# Designing a minibinder against PrtR

The target was the HTH-type transcriptional regulator PrtR from Fundidesulfovibrio magnetotacticus.

Target sequence: MIPKVKARLSAGGGSLETGDEVVGLYAFRTEFVKRKGNSREMVLMDVSGDSMEPEIKSGDTLLIDQSQRKIIAGCIYAVGMDEEVVVKVLEKAPGKLILRSYNTLFPAIEIDMRGDLSDGVRIIGRVIWWCREAR

Starting binder sequence: DESFDEEFERAVARKIQRFLERSGYDDPEFQERFMRYYDENGKEALREAAERGMPIWDFLSILLAAYQRAQQ

Structure prediction before any mutation:
């Protein structure tokens, strides 16, 4: 059973909040979750905003593995930015972290990773699956 | 309440400055010009973006791009 949470950071800011903010429990096939990562570190979260359209739409539900924080270029991550969570495609560049949106109306965000300028920016986990309920 | 509005706008100003610094725009004169652009053009747009659930960092990236286009 994988908890669904609101897009809020824990007090330490390194993970999504799971206490009173759990809004549901979801069953996945054991084979699937074992193949995709560490099921104990997985959470579901709803998407807010349209920066990842057309691939991921507002209201979609993401499966995030918080144990996968190493940046693999082209992969999608949940990223904590101060008190907010954003969903972006990550890429490393010399001295920079680049956050890209699938929606071309949203410019890439380039973050200077030298010194204290990256304070408040944290990789929460890798998005490994998502779904959309039919309307 | 004027005190609440002042605290809210100070919080936004801090986020804008942090956004600019994190993005490599550390020239104080550029920062001041962009802040003025936000004050004149961006407050209603921020409200609308927040109502749609847009993270503030996404909003600021769009606003900065709009500002830079206006300077051409």
């Amino acid at each position: 059973m994988i908890p669904k949470v609101k897009a809020r950071l824990s007090a330490g800011g390194g993970s999504l909040e799971t206490g009173d903010e759990v809004v549901g429990l979801y069953a996945f096939r054991t084979e699937f979750v074992k193949r995709k990562g560490n099921s104990r570190e997985m959470v579901l979260m709803d998407v807010s905003g349209d920066s990842m359209e057309p691939e991921i739409k507002s209201g979609d539900t993401l499966l995030i593995d918080q144990s996968q924080r190493k940046i693999i270029a082209g992969c999608i991550y949940a990223v904590g930015m101060d008190e907010e969570v954003v969903v972006k495609v990550l890429e490393k560049a010399p001295g920079k972290l680049i956050l890209r949106s699938y929606n071309t109306l949203f410019p890439a965000i380039e973050i200077d990773m030298r010194g204290d300028l990256s304070d408040g920016v944290r990789i929460i986990g890798r998005v490994i699956w998502w779904c959309r309920e039919a309307r | 309440d004027e005190s609440f509005d002042e605290e809210f706008e100070r919080a936004v100003a801090r986020k804008i400055q942090r956004f600019l610094e994190r993005s490599g725009y550390d020239d104080p004169e550029f920062q001041e010009r962009f802040m003025r652009y936000y004050d004149e053009n961006g407050k209603e747009a921020l409200r609308e973006a927040a109502e749609r659930g847009m993270p503030i960092w996404d909003f600021l990236s769009i606003l900065l791009a709009a500002y830079q286009r206006a300077q051409q």

Every structure and binding outcome here was predicted by computation, and none was measured.

## Helix 1 and the target's acidic loops

Our first trial changed the binder's Arg18 to Gln and Arg22 to Lys. The predicted affinity roughly equaled that of the reference, meaning the best design so far, here the starting one. Arg18 had formed salt bridges with the target's Asp82 and Asp119. Arg22 had also paired with Asp82, rested against Val121, and hydrogen bonded to the backbone at Asp112 and Asp119. The variant could not be placed reliably on the target, so contacts could not explain the tie, and the reference stayed.

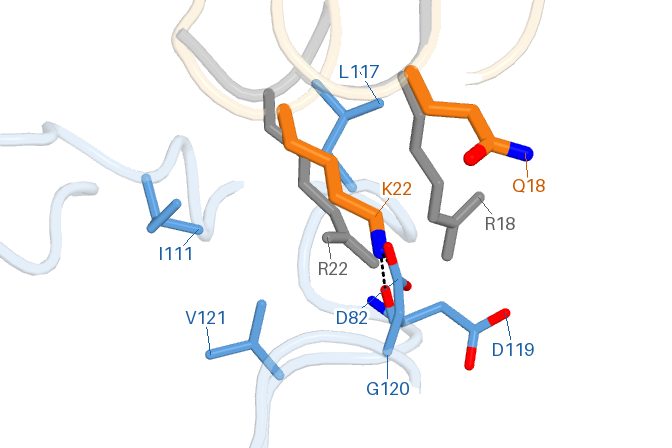
Arg18 to Gln and Arg22 to Lys, with old side chains gray, new ones orange, and target residues including Asp82, Asp119 and Val121 blue. Dashes in these pictures mark polar contacts in a single prediction; a bond that most other predictions lack is treated as absent in the text.

Next, consider Lys15 to Met. Predicted affinity was neither raised nor lowered, and the change was dropped. The lysine's salt bridge to the target's Glu83 disappeared and methionine found no lasting partner, while the binder's Trp57 gained a hydrogen bond to the target's Asp82. Salt bridges near water often contribute little, which may have been the case here.

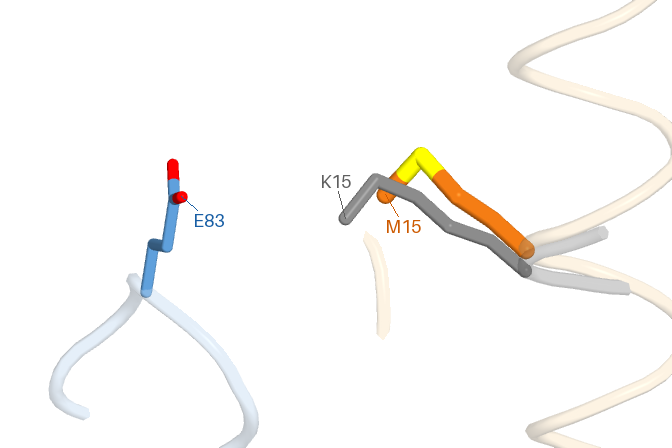
Lys15 to Met, beside the target's Glu83.

Introduced into the same binder, Arg18 to Met was neutral for predicted binding and was not kept. Methionine only grazed the target's Asp82, giving up the arginine's salt bridges and its hydrogen bond to the Asp119 backbone. The binder's Lys15 now paired with Asp82, perhaps covering the loss.

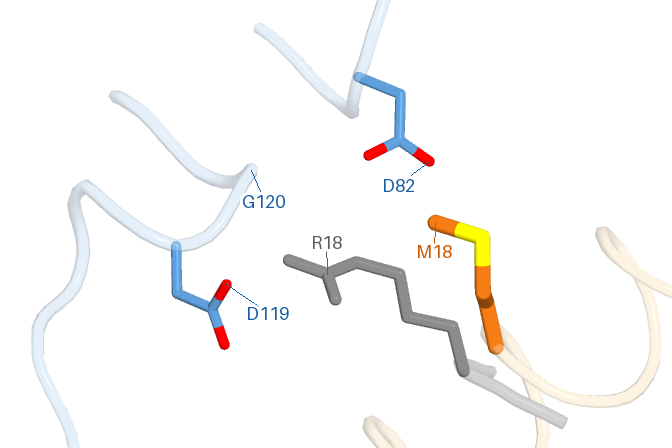
Arg18 to Met, with the target's Asp82, Asp119 and Gly120.

Arg18 to Tyr seemed to leave modeled affinity intact. The ring lay against the target's Asp82, and the hydrogen bond to the Asp119 backbone survived. Asp82 lost the binder's Arg22 as a salt bridge partner and gained Lys15. The reference kept its arginine, but position 18 apparently did not need a charge.

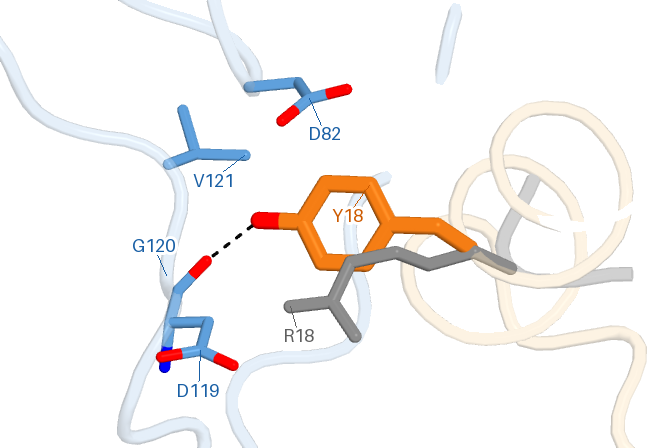
Arg18 to Tyr, near the target's Asp82, Asp119 and Val121.

## The Phe106 loop and the Leu117 to Val121 stretch

Introducing Ile62 to Tyr into the binder's helix 3 greatly increased predicted affinity, and this variant became the reference. Isoleucine had touched the target's Phe106, whereas tyrosine lay against both Phe106 and Leu105. A plausible reading was that the broad aromatic ring covered this hydrophobic loop more fully.

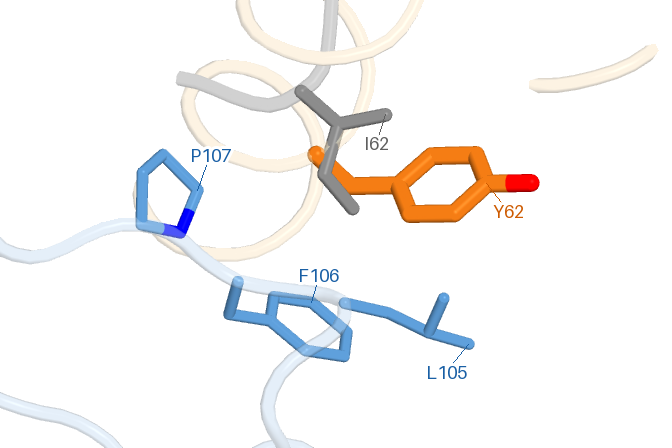
Ile62 to Tyr, with the target's Leu105, Phe106 and Pro107.

With Glu21 to Pro, back in helix 1, the predicted affinity trailed that of the reference. Glutamate had only brushed the target's Leu117, and proline made no persistent contact. Elsewhere some contacts were gained, but the binder's Ser61 came off the target's Pro107. Proline lacks the backbone hydrogen that a helix uses for bonding, so the cost probably came from disturbing the helix.

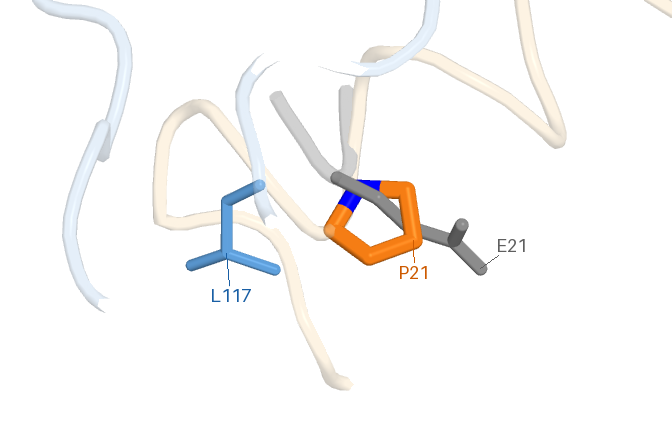
Glu21 to Pro, beside the target's Leu117.

Now take Tyr62 to Met. Relative to the reference, computed affinity was sharply lowered. Methionine kept the target's Phe106 but did not reach Leu105, much like the original isoleucine. In this version of the binder, being hydrophobic was apparently not enough to replace the ring.

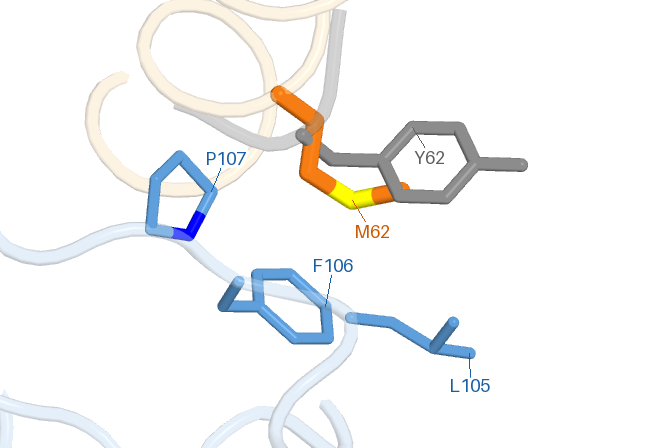
Tyr62 to Met, facing the target's Leu105, Phe106 and Pro107.

Arg22 to Ala was a setback for predicted binding. Alanine made a backbone hydrogen bond with the target's Asp112, but lost the salt bridge to Asp82, the bond to the Asp119 backbone and the contact with Val121. The binder's Tyr62 also slipped off the target's Leu105. Arginine stayed, and it likely contributed through both its charge and its reach.

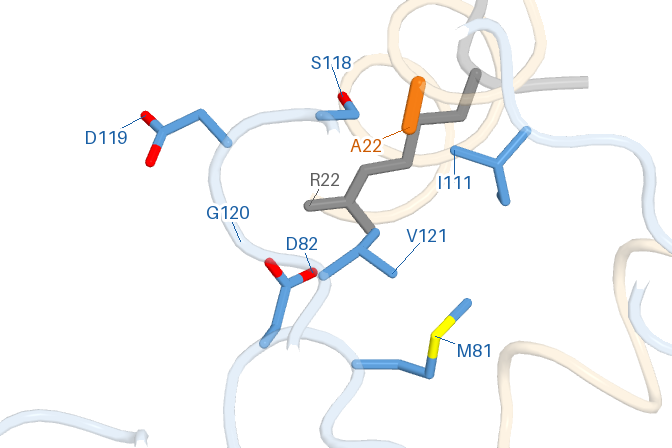
Arg22 to Ala, among target residues including Asp82, Asp119 and Val121.

## The strand surface and its edges

Together, Glu21 to Arg and Trp57 to Phe seemed to enhance predicted affinity, and both entered the reference. Arg21 had no stable target partner, where glutamate had skimmed Leu117. In helix 3, Phe57 kept the tryptophan's contacts with the target's Met81, Lys88, Ile109 and Ile111, and added Val86 and Leu99. The binder's Arg22 also settled against Met81 and Ile111. The smaller ring may have fitted these largely hydrophobic strands better, though neither change was tested alone.

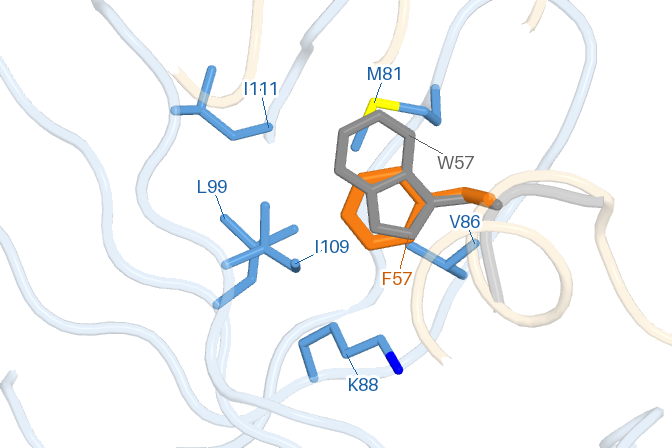
Trp57 to Phe, amid the target's Met81, Val86, Lys88, Leu99, Ile109 and Ile111.

The modeled affinity conferred by Met54 to Glu, in the loop before helix 3, about equaled that of the reference, so methionine stayed. The side chain left the target's Phe106 for Ser48 and Gly49, and the binder's Arg52 gained a backbone hydrogen bond to Ser48. It looked like an even trade.

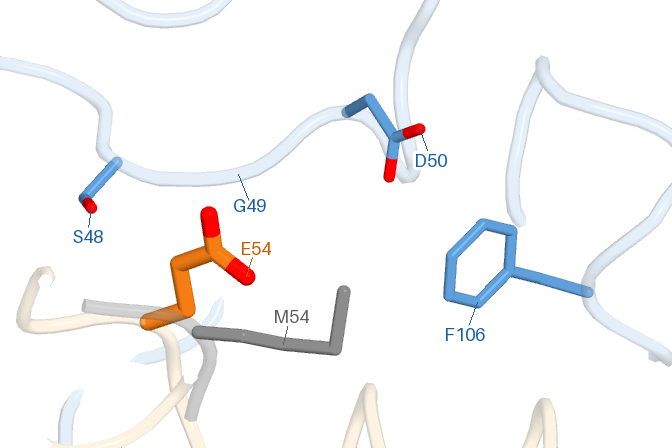
Met54 to Glu, with the target's Ser48, Gly49, Asp50 and Phe106.

Consider Arg22 to Glu together with Phe57 to Glu. Predicted affinity fell far below the reference, and no dependable binding arrangement emerged, so we could reason only from the old contacts. One new negative charge replaced a partner of the target's Asp82, and the other replaced a ring seated among hydrophobic side chains. Either could have done the damage.

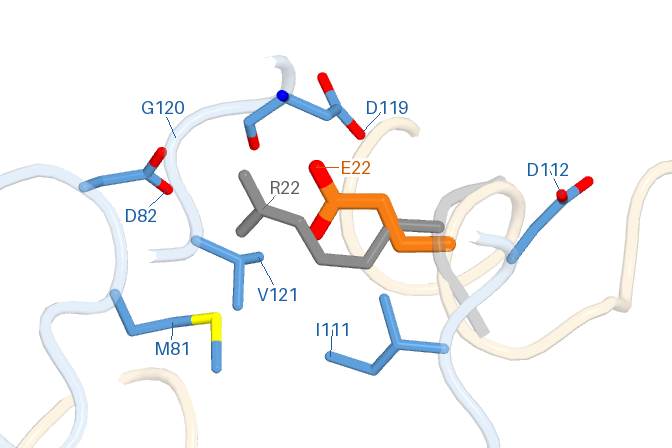
Arg22 to Glu, with the variant laid onto the earlier design's pose, near the target's Met81, Asp82, Asp112 and Asp119.

The pair Met54 to Leu and Ala65 to Ile was a large setback for computed binding. Leucine touched the target's Phe106 as methionine had. Ala65 had sat against the target's Pro107, but isoleucine lost that contact and scarcely reached Leu105. A new salt bridge from the binder's Arg21 to the target's Asp116 did not rescue the pair. Crowding at position 65 was a reasonable suspicion, although the trial did not separate the changes.

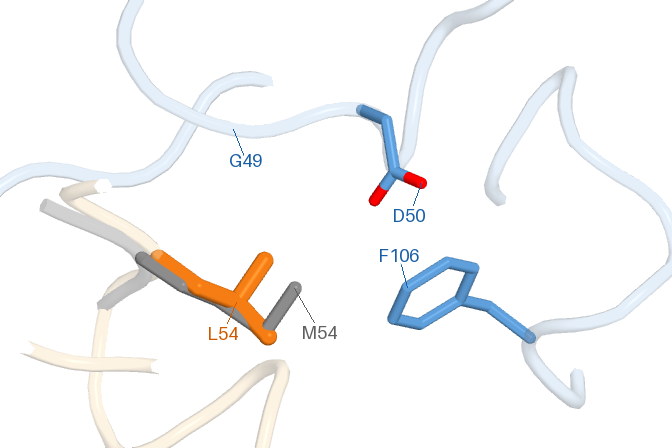
Met54 to Leu, beside the target's Gly49, Asp50 and Phe106.

## Around Phe106, Ile109 and the Ser48 to Ser51 loop

Ser61 to Ile appeared to enhance predicted affinity, and it was carried into the reference. Serine had touched the target's Pro107 and Ile109, and isoleucine added Phe106. The binder's Phe19 and Ser23 also closed onto Ile109, although Phe57 lost the target's Lys88 and Arg22 lost Val121. A branched hydrocarbon probably suited this nonpolar patch better than a small hydroxyl.

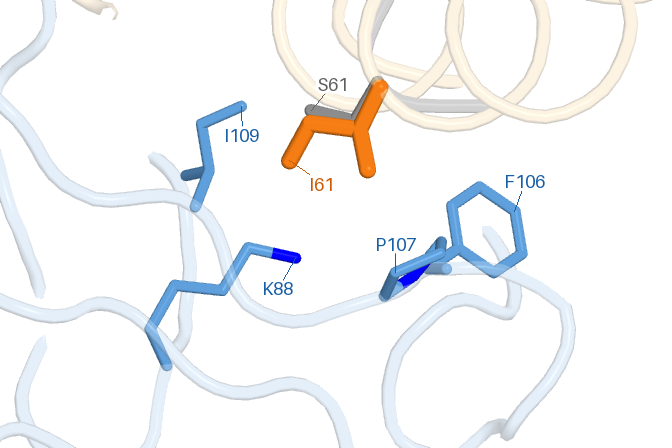
Ser61 to Ile, with the target's Lys88, Phe106, Pro107 and Ile109.

Introducing Tyr62 to Lys left predicted affinity essentially unchanged, and tyrosine was retained. Lysine lay against the target's Phe106 and lost Leu105, just as methionine had at great cost, so the Leu105 contact alone could not explain this position. Perhaps Ile61 had made the ring less important, or the backbone hydrogen bond gained between the binder's Gly53 and the target's Ser48 compensated.

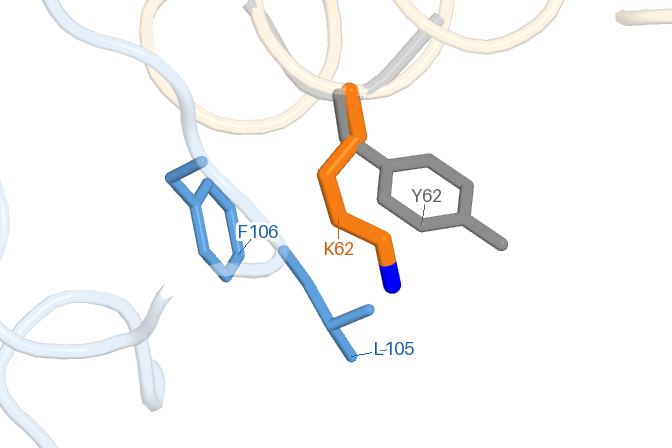
Tyr62 to Lys, beside the target's Leu105 and Phe106.

With Ile16 to Arg and Tyr62 to Lys combined, the expected affinity trailed that of the reference. Lys62 again kept only Phe106, and position 16 had no regular target contact before or after. Since the lysine alone had been neutral, the comparison pointed to Arg16, at least in this pairing. The contacts did not explain why, though an effect on the binder's own fold was possible.

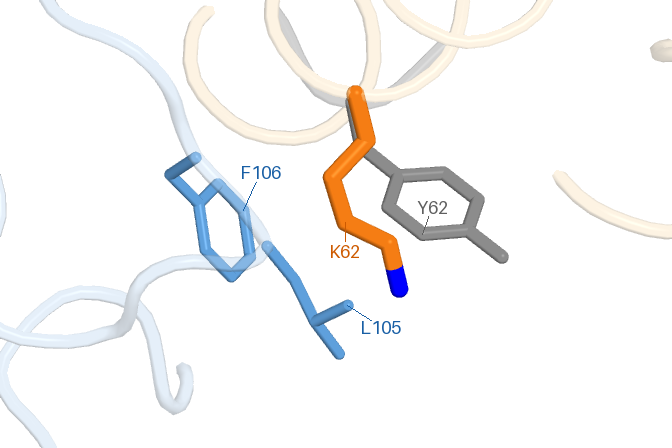
Tyr62 to Lys in the paired variant, with the target's Leu105 and Phe106.

Then came Asp58 to Leu, which greatly lowered predicted affinity. Aspartate had formed a salt bridge with the target's Lys88 and a hydrogen bond with Ser51, while resting against Phe106. The variant's placement was too uncertain to read. Leucine is similar in size but cannot make those polar bonds, which likely accounted for the loss.

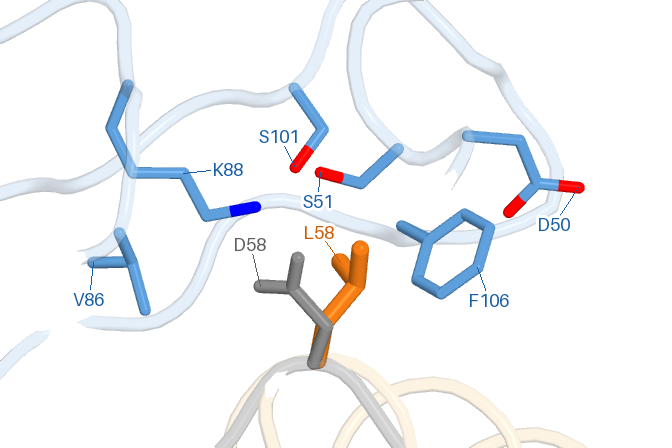
Asp58 to Leu, with the variant laid onto the earlier design's pose, near the target's Ser51, Lys88 and Phe106.

Introduced together, Ser23 to Ala and Met54 to Glu were neutral for modeled binding, and neither was kept. Alanine touched the target's Ile109 as serine had, suggesting that the hydroxyl was dispensable. Glu54 again exchanged Phe106 for Ser48 and Gly49.

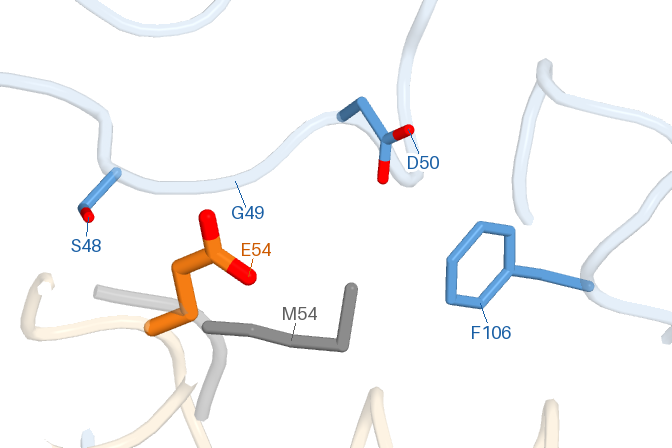
Met54 to Glu in the paired variant, near the target's Ser48, Gly49, Asp50 and Phe106.

## The whole interface

The best design carried Glu21 to Arg, Trp57 to Phe, Ser61 to Ile and Ile62 to Tyr. It was predicted to bind far better than the start, with a confidently modeled interface.

Final binder sequence: DESFDEEFERAVARKIQRFLRRSGYDDPEFQERFMRYYDENGKEALREAAERGMPIFDFLIYLLAAYQRAQQ

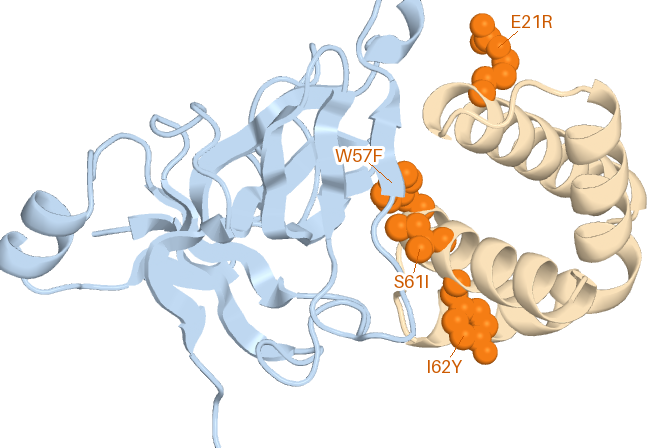
The final complex, with the target pale blue, the binder pale orange, and side chains that differ from the start as orange spheres.

So what did this target want from a binder? The predictions favored a helix 3 with a well-fitted hydrophobic face: Phe57 on the target's strands around Met81, Val86 and Ile109, Ile61 against Phe106, Pro107 and Ile109, and Tyr62 across Leu105 and Phe106. Phe57 earned its place only alongside Arg21, and lysine could stand in at 62 when Ile61 was present. The predictions also favored charged partners beside that face, with the binder's Asp58 meeting the target's Lys88 and Ser51, and its Arg22 meeting Asp82. Binder positions 15, 18, 23 and 54 appeared more forgiving.

They disfavored proline at 21, alanine at 22, leucine at 58, and isoleucine or methionine at 62. On evidence from paired changes, they also argued against glutamates at 22 and 57, arginine at 16, and a bulkier residue at 65 combined with Leu54.